# Substitutions in a nanobody against a Myroides YokE-like PH domain-containing protein

The target was a YokE-like PH domain-containing protein from Myroides: MSGIIDMIKKFFVGSEEEMAEIKSKMKFLLGQSLNRQDVDEYAIVYGKTSKNANYIVSSTTTYYSYIVAFNKGTGEIIVVSTDYKLSSYGDPIFITNDSLKKAKLTMMGVVFSFDFKDKASLEFEVPEINTKMVNMGGGYELAISQREEAKAFKQFFKNKYNC

Starting nanobody, numbered sequentially along the chain: QVQLVESGGALVQPGGSLRLSCAASGFTVRYSQVRWYRQAPGKEREWVAGIGPLDGYTKYEDSVKGRFTISRDDARNTVYLQMNSLKPEDTAVYYCAKPPPHPYDEHGVYWGQGTQVTVSS

Predicted complex (target, then binder):
């Protein structure tokens, strides 16, 4: 029974080796975004969201992928936009007390949300498991298994923002 | 609006020095990666140096290591490129740039207008 379940997980998410490569690549991209070789003080999770835009004759869903870094000792959170193939990185977004108006966990504990003093906002989910099935339906999300890392981030977030 | 404005480019003799400035607005340089690029006539734009956020880790292209120094003044929201021991091959238009927060943003990389550096005897 567990061998069949493991085969299904491997098919829909990826092997242990693929997971290690993905997590190493996220760490590398974080380093690139910070102009650093070593970022070992940060724990890292994959974050995602999607947004719909409706036009008169079409609709479009845009998929967003994030590298979310956090440090339990300092309370730092850094968010780096990427793509689902981990082939790019954006400039880092630092979640600081000076920039942040409010942080909350919404949609029954699913969506991490940040509202900034300059009225910008950022929100994402941090799935414990994200499968290849969204991509089979035309979506663009990273397949990843990150149960322990996602739980750690959620606990960290709740402790930091008293939610 | 994110804006980057370079200044300080000039004509100098070989062995001379210049300091370029990149005045930033619409974002805080302390919390961003800022890079210098250059483009010589007929050549592709190439990366020269970068400075990271916060502690300001610096990186340099090999041909400028030891001669160029990138630095940042957080109070003035400005990034500098100190160029020493200039050579004719350093002749180029110099640009400062920052990546967008979202890599698929329609704007892409934010570029300044450039400043001309000419090293000629």
């Amino acid at each position: 029974m567990s061998g069949i379940i493991d085969m299904i997980k491997k098919f829909f998410v990826g092997s242990e080796e693929e997971m290690a490569e993905i997590k190493s690549k996220m760490k590398f991209l974080l380093g690139q975004s910070l102009n650093r070789q070593d970022v070992d003080e940060y724990a890292i999770v994959y974050g995602k969201t999607s947004k719909n835009a409706n036009y008169i004759v079409s609709s479009t869903t845009t998929y967003y992928s994030y590298i979310v870094a956090f440090n339990k000792g300092t309370g730092e959170i850094i968010v780096v936009s990427t793509d689902y193939k981990l082939s790019s990185y954006g400039d880092p977004i630092f979640i600081t007390n000076d920039s942040l108006k409010k942080a909350k966990l919404t949609m029954m504990g699913v969506v991490f949300s940040f509202d900034f003093k300059d009225k910008a906002s950022l929100e994402f989910e941090v799935p414990e498991i994200n499968t290849k099935m969204v991509n089979m339906g035309g979506g663009y999300e990273l397949a990843i298994s990150q149960r322990e890392e996602a739980k750690a981030f959620k606990q960290f977030f709740k402790n930091k923002y008293n939610c | 609006q994110v804006q980057l404005v370079e200044s300080g480019g000039a004509l100098v003799q070989p062995g001379g020095s210049l300091r370029l400035s990149c005045a930033a607005s619409g974002f805080t340089v302390r919390y961003s990666q800022v890079r210098w690029y250059r483009q010589a006539p007929g050549k592709e734009r190439e990366w020269v140096a970068g400075i990271g956020p916060l502690d300001g880790y610096t990186k340099y292209e090999d041909s400028v290591k030891g001669r160029f120094t990138i630095s940042r003044d957080d109070a003035r929201n400005t990034v500098y490129l100190q160029m020493n021991s200039l050579k004719p091959e350093d002749t180029a238009v110099y640009y400062c740039a920052k990546p967008p927060p979202h890599p698929y943003d329609e704007h892409g990389v934010y570029w300044g207008q450039g400043t001309q550096v000419t090293v000629s005897s």

All structures and effects came from comparing computer predictions of the interface, not from measurements.

1. Arginine in place of Pro101, in the binder's CDR3, was predicted to be advantageous. Proline had packed on target Ile93 and hydrogen-bonded through its backbone to target Ser81. Arginine kept the bond but lost the packing, so the contacts did not explain the gain. This variant became the reference, the design on which to build.

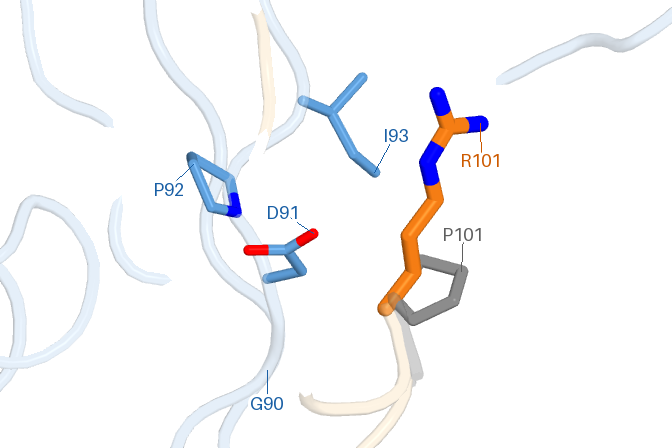
Arginine (orange) in place of Pro101 (gray), with target Gly90, Asp91, Pro92 and Ile93 in blue. Dashes in these pictures mark polar contacts in a single prediction; only those that persist from model to model count as bonds in the text.

2. Threonine in place of Ser32 in CDR1, with isoleucine in place of Leu54 in CDR2, was predicted to be severely damaging. In the reference, serine hydrogen-bonded to target Asp91 and leucine rested on target Phe94. Both replacements branch close to the backbone and may have fitted poorly, but the variant could not be placed reliably, and neither could be blamed alone.

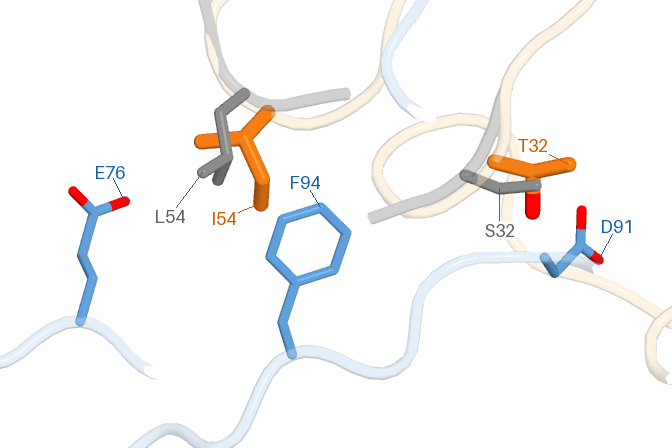
Isoleucine in place of Leu54 and threonine in place of Ser32, with target Glu76, Asp91 and Phe94.

3. Isoleucine in place of Gln33 in CDR1 and lysine in place of Pro100 in CDR3 were together predicted to be damaging. Both positions kept their backbone bonds to target Asp91, but isoleucine could not reproduce glutamine's hydrogen bonds to the backbone of target Gln32 and Ser33. Binder Arg35 gained a bond to that Gln32 backbone, while binder Pro103 lost its packing on target Ser81, Thr82 and Ser88. Either loss could have mattered.

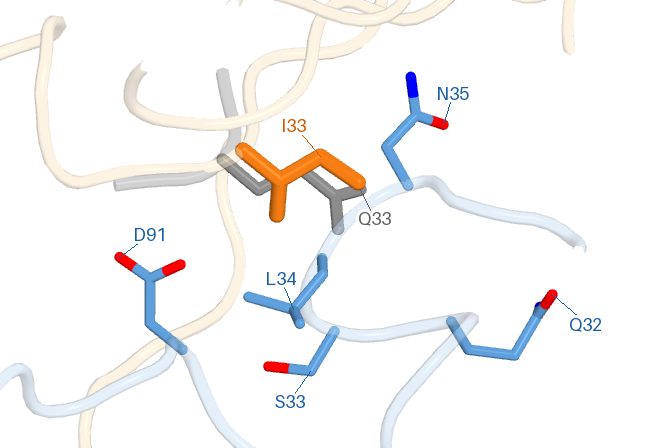
Isoleucine in place of Gln33, with target Gln32 through Asn35 and Asp91.

4. Lysine in place of binder Gln33 was predicted to be tolerated, leaving the reference unchanged. Lysine still bonded to the backbone of target Gln32, though not Ser33, and binder Gly50 lost its backbone bond to target Asn35. Retaining a side-chain hydrogen-bond donor here may have been enough.

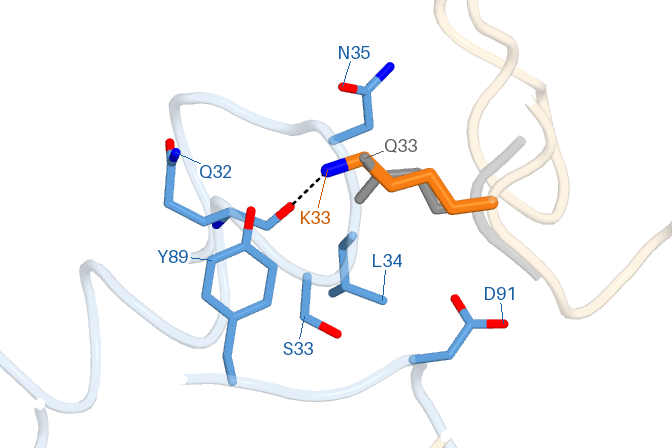
Lysine in place of Gln33, with target Gln32 through Asn35, Tyr89 and Asp91.

5. In CDR2, phenylalanine in place of Tyr57 was predicted to be neutral and was not kept. The backbone bond to target Asn35 and the packing against target Arg36 both survived, suggesting that the tyrosine hydroxyl contributed little.

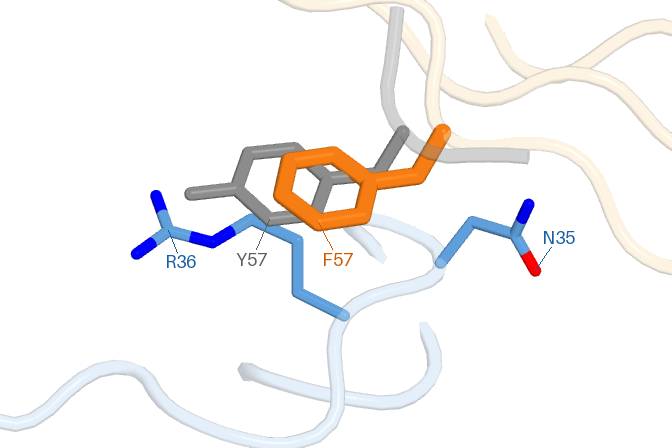
Phenylalanine in place of Tyr57, beside target Asn35 and Arg36.

6. Alanine in place of Tyr104, in CDR3, was predicted to be tolerated, without benefit. The reference's tyrosine only grazed target Thr82, and alanine made no lasting contact, so there was probably little to lose. Tyrosine stayed.

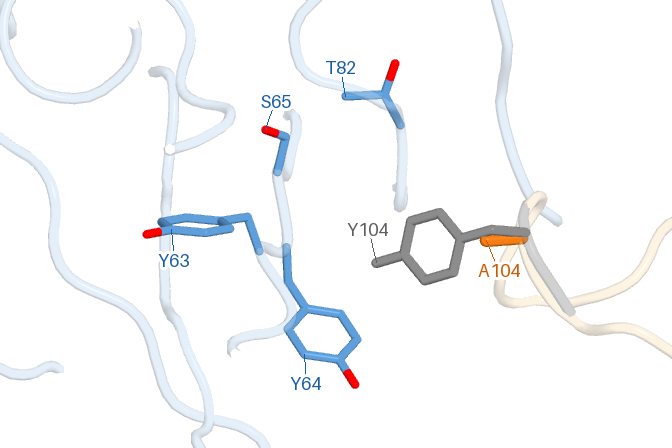
Alanine in place of Tyr104, with target Tyr63, Tyr64, Ser65 and Thr82.

7. Aspartate in place of Leu54 in CDR2, paired with threonine in place of Pro99 in CDR3, was predicted to be highly damaging. Leucine had lain against target Phe94 and proline against target Asp91, but the variant gave no trustworthy arrangement to compare. A charge beside the aromatic ring or a loosened CDR3 could have been responsible.

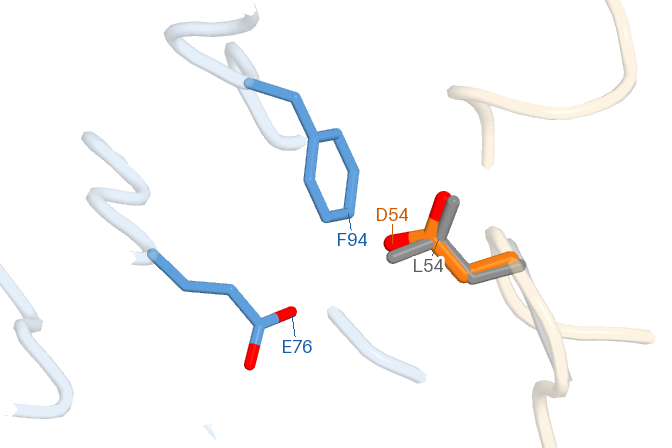
Aspartate in place of Leu54, overlaid on the reference pose, with target Glu76 and Phe94.

8. Asparagine in place of binder Gln33 was predicted to be strongly advantageous and entered the reference. The shorter amide kept the bond to the backbone of target Ser33 and added a side-chain bond to target Asp91 alongside the existing backbone one. Binder Arg101 also settled against Asp91. These gains apparently outweighed the loss of bonds from position 33 to target Gln32, binder Arg35 to target Tyr89, and binder Gly50 to target Asn35.

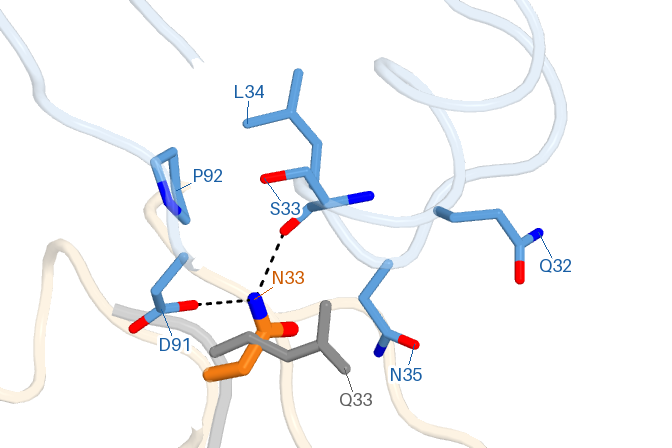
Asparagine in place of Gln33, with target Gln32 through Asn35, Asp91 and Pro92.

9. Threonine in place of Pro53, in CDR2, was predicted to be severely damaging. Proline had packed on target Leu34 and Phe94. Threonine touched target Pro92 and Phe94 but exchanged the Leu34 packing for a hydrogen bond to its backbone. Binder His102 gained contact with target Ser81, while binder Arg101 lost its packing on target Asp91. The new bond seemingly could not replace proline's rigidity and nonpolar fit.

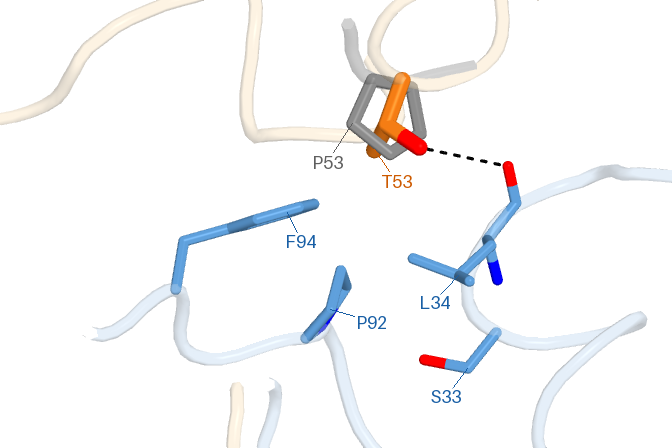
Threonine in place of Pro53, with target Ser33, Leu34, Pro92 and Phe94.

10. Threonine in place of Ile51 in CDR2 and tyrosine in place of Arg101 in CDR3 were jointly predicted to be advantageous, and both were carried forward. Position 51 merely brushed target Asn35 before and after. Tyrosine preserved the packing that arginine by then made on target Asp91 and Ile93, adding contact with target Pro92 and a backbone bond to target Ser81. Binder Ser32 lost its bond to Asp91. The ring's broader coverage was a plausible cause of the gain, but was not tested alone.

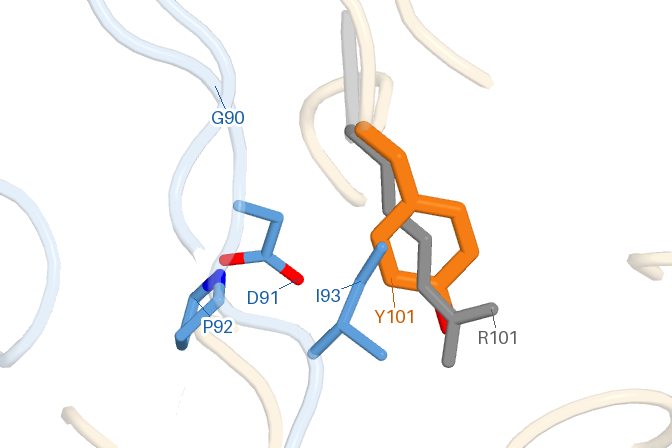
Tyrosine in place of Arg101, beside target Gly90 through Ile93.

11. In CDR3, arginine in place of Lys98 was predicted to be highly damaging. Lysine had formed a salt bridge with target Asp91, whereas the variant yielded no dependable complex. Because the positive charge was conserved, lysine's size and geometry probably mattered too.

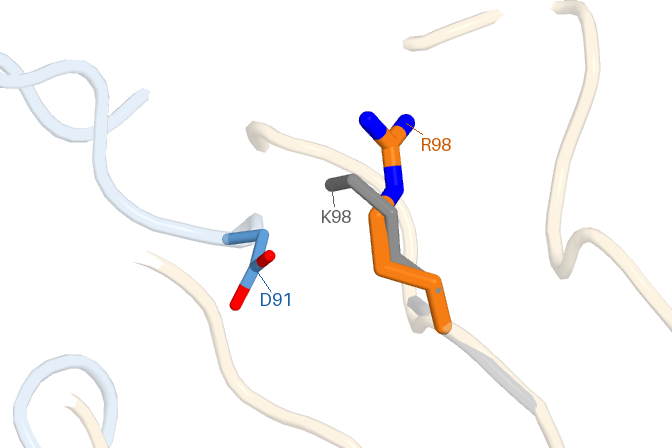
Arginine in place of Lys98, overlaid on the reference pose, with target Asp91.

12. With tyrosine in place of binder Lys98, the predicted effect was again severely damaging. An uncharged, bulky ring could not supply the salt bridge to target Asp91, which may explain why the binder's position became uncertain.

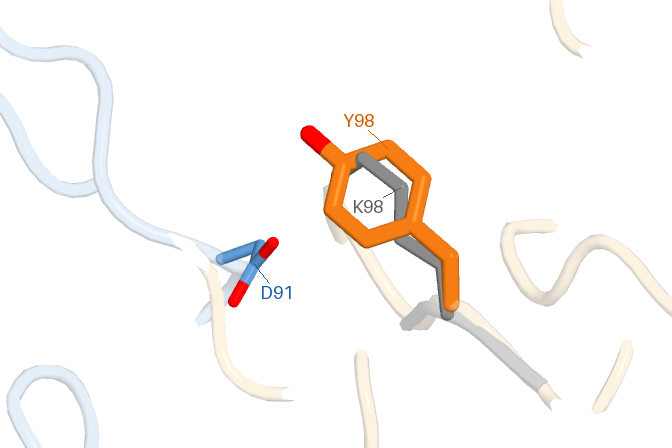
Tyrosine in place of Lys98, overlaid on the reference pose, with target Asp91.

13. Histidine in place of Gly56, in CDR2, was predicted to be strongly damaging. Glycine had no consistent contact with the target, and the variant could not be positioned with confidence, so contacts offered no explanation. The loop may have needed glycine's small size or backbone freedom.

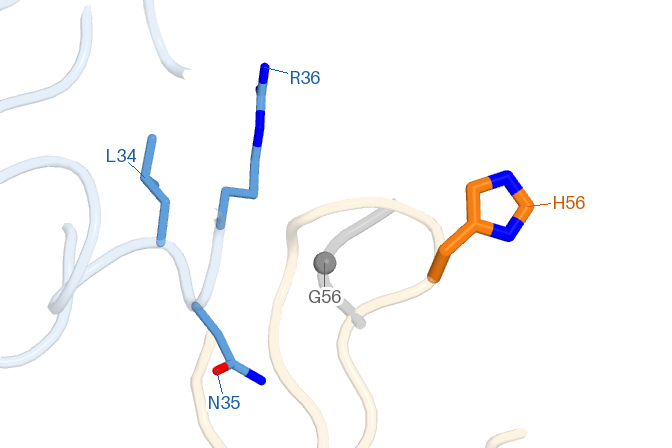
Histidine in place of Gly56, overlaid on the reference pose, with target Leu34, Asn35 and Arg36.

14. Isoleucine in place of Thr51, restoring the original residue, and valine in place of Leu54 were together predicted to be advantageous. Both CDR2 substitutions joined the reference. Position 51 still only skimmed target Asn35, and valine packed on target Phe94 as leucine had. The unchanged contacts revealed neither why the pair helped nor which member mattered.

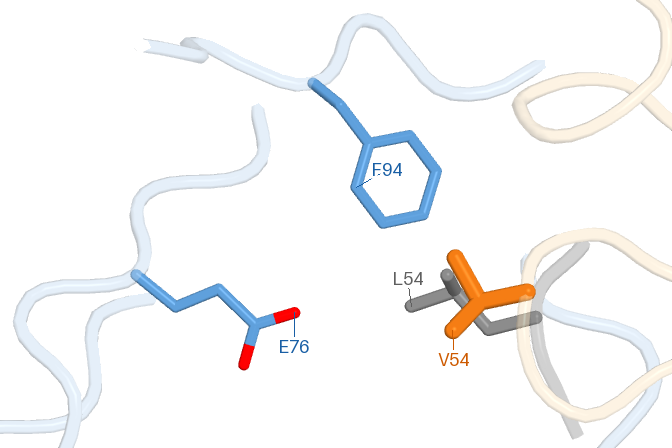
Valine in place of Leu54, with target Glu76 and Phe94.

15. Glycine in place of binder Val54 was predicted to be severely damaging, so valine remained. Removing the side chain abolished its packing on target Phe94, and binder His102 also lost its packing on target Ser81. Position 54 appeared to need some nonpolar bulk against the ring.

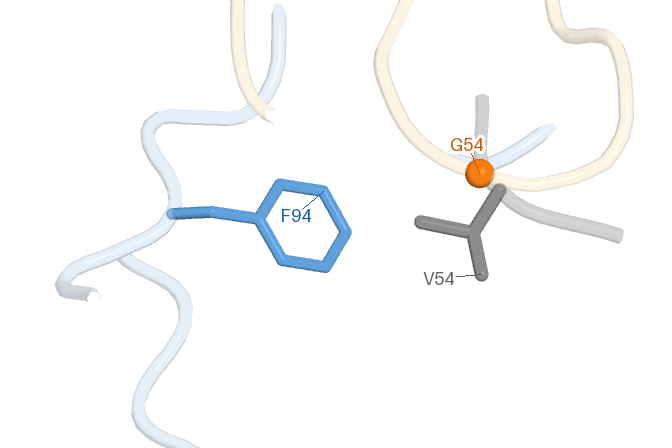
Glycine in place of Val54, with target Phe94.

The best design overall came from trial 14 and carried asparagine in place of Gln33, valine in place of Leu54 and tyrosine in place of Pro101. This combination was predicted to be strongly advantageous over the start, and its interface was modelled with confidence.

Final nanobody: QVQLVESGGALVQPGGSLRLSCAASGFTVRYSNVRWYRQAPGKEREWVAGIGPVDGYTKYEDSVKGRFTISRDDARNTVYLQMNSLKPEDTAVYYCAKPPYHPYDEHGVYWGQGTQVTVSS

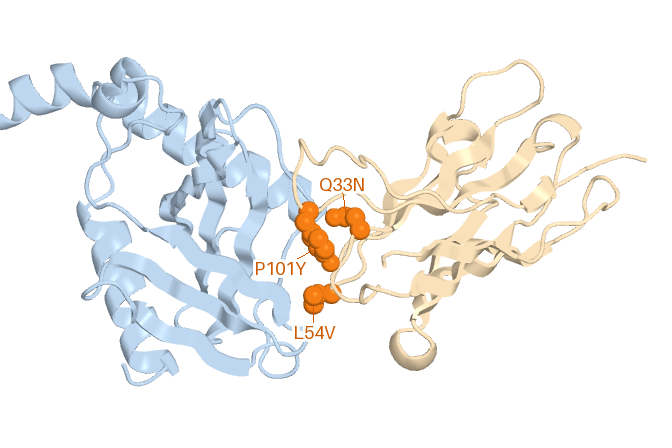
The whole final complex, with the target pale blue, the binder pale orange and side chains that differ from the start as orange spheres.

The predictions favored a binder that surrounded target Asp91, with a salt bridge from Lys98, hydrogen bonds from the short amide of Asn33 and the backbone of Pro100, and packing from Pro99. An aromatic ring at binder position 101, covering target Asp91 through Ile93, suited this arrangement, though it arrived with another substitution.

Around target Phe94, they favored nonpolar packing from binder Tyr31, Pro53 and valine or leucine at position 54. Binder Asp55, Tyr57 and Lys59 engaged the target's Asn35 and Arg36 loop, and there was latitude at the Tyr57 hydroxyl and, when tested, at binder Tyr104. The predictions argued against replacing binder Lys98, even with arginine, trading Pro53 for threonine, adding bulk at Gly56 or stripping the side chain from position 54. Isoleucine at 33 and isoleucine or aspartate at 54 also warranted caution, although each was tried only in a pair.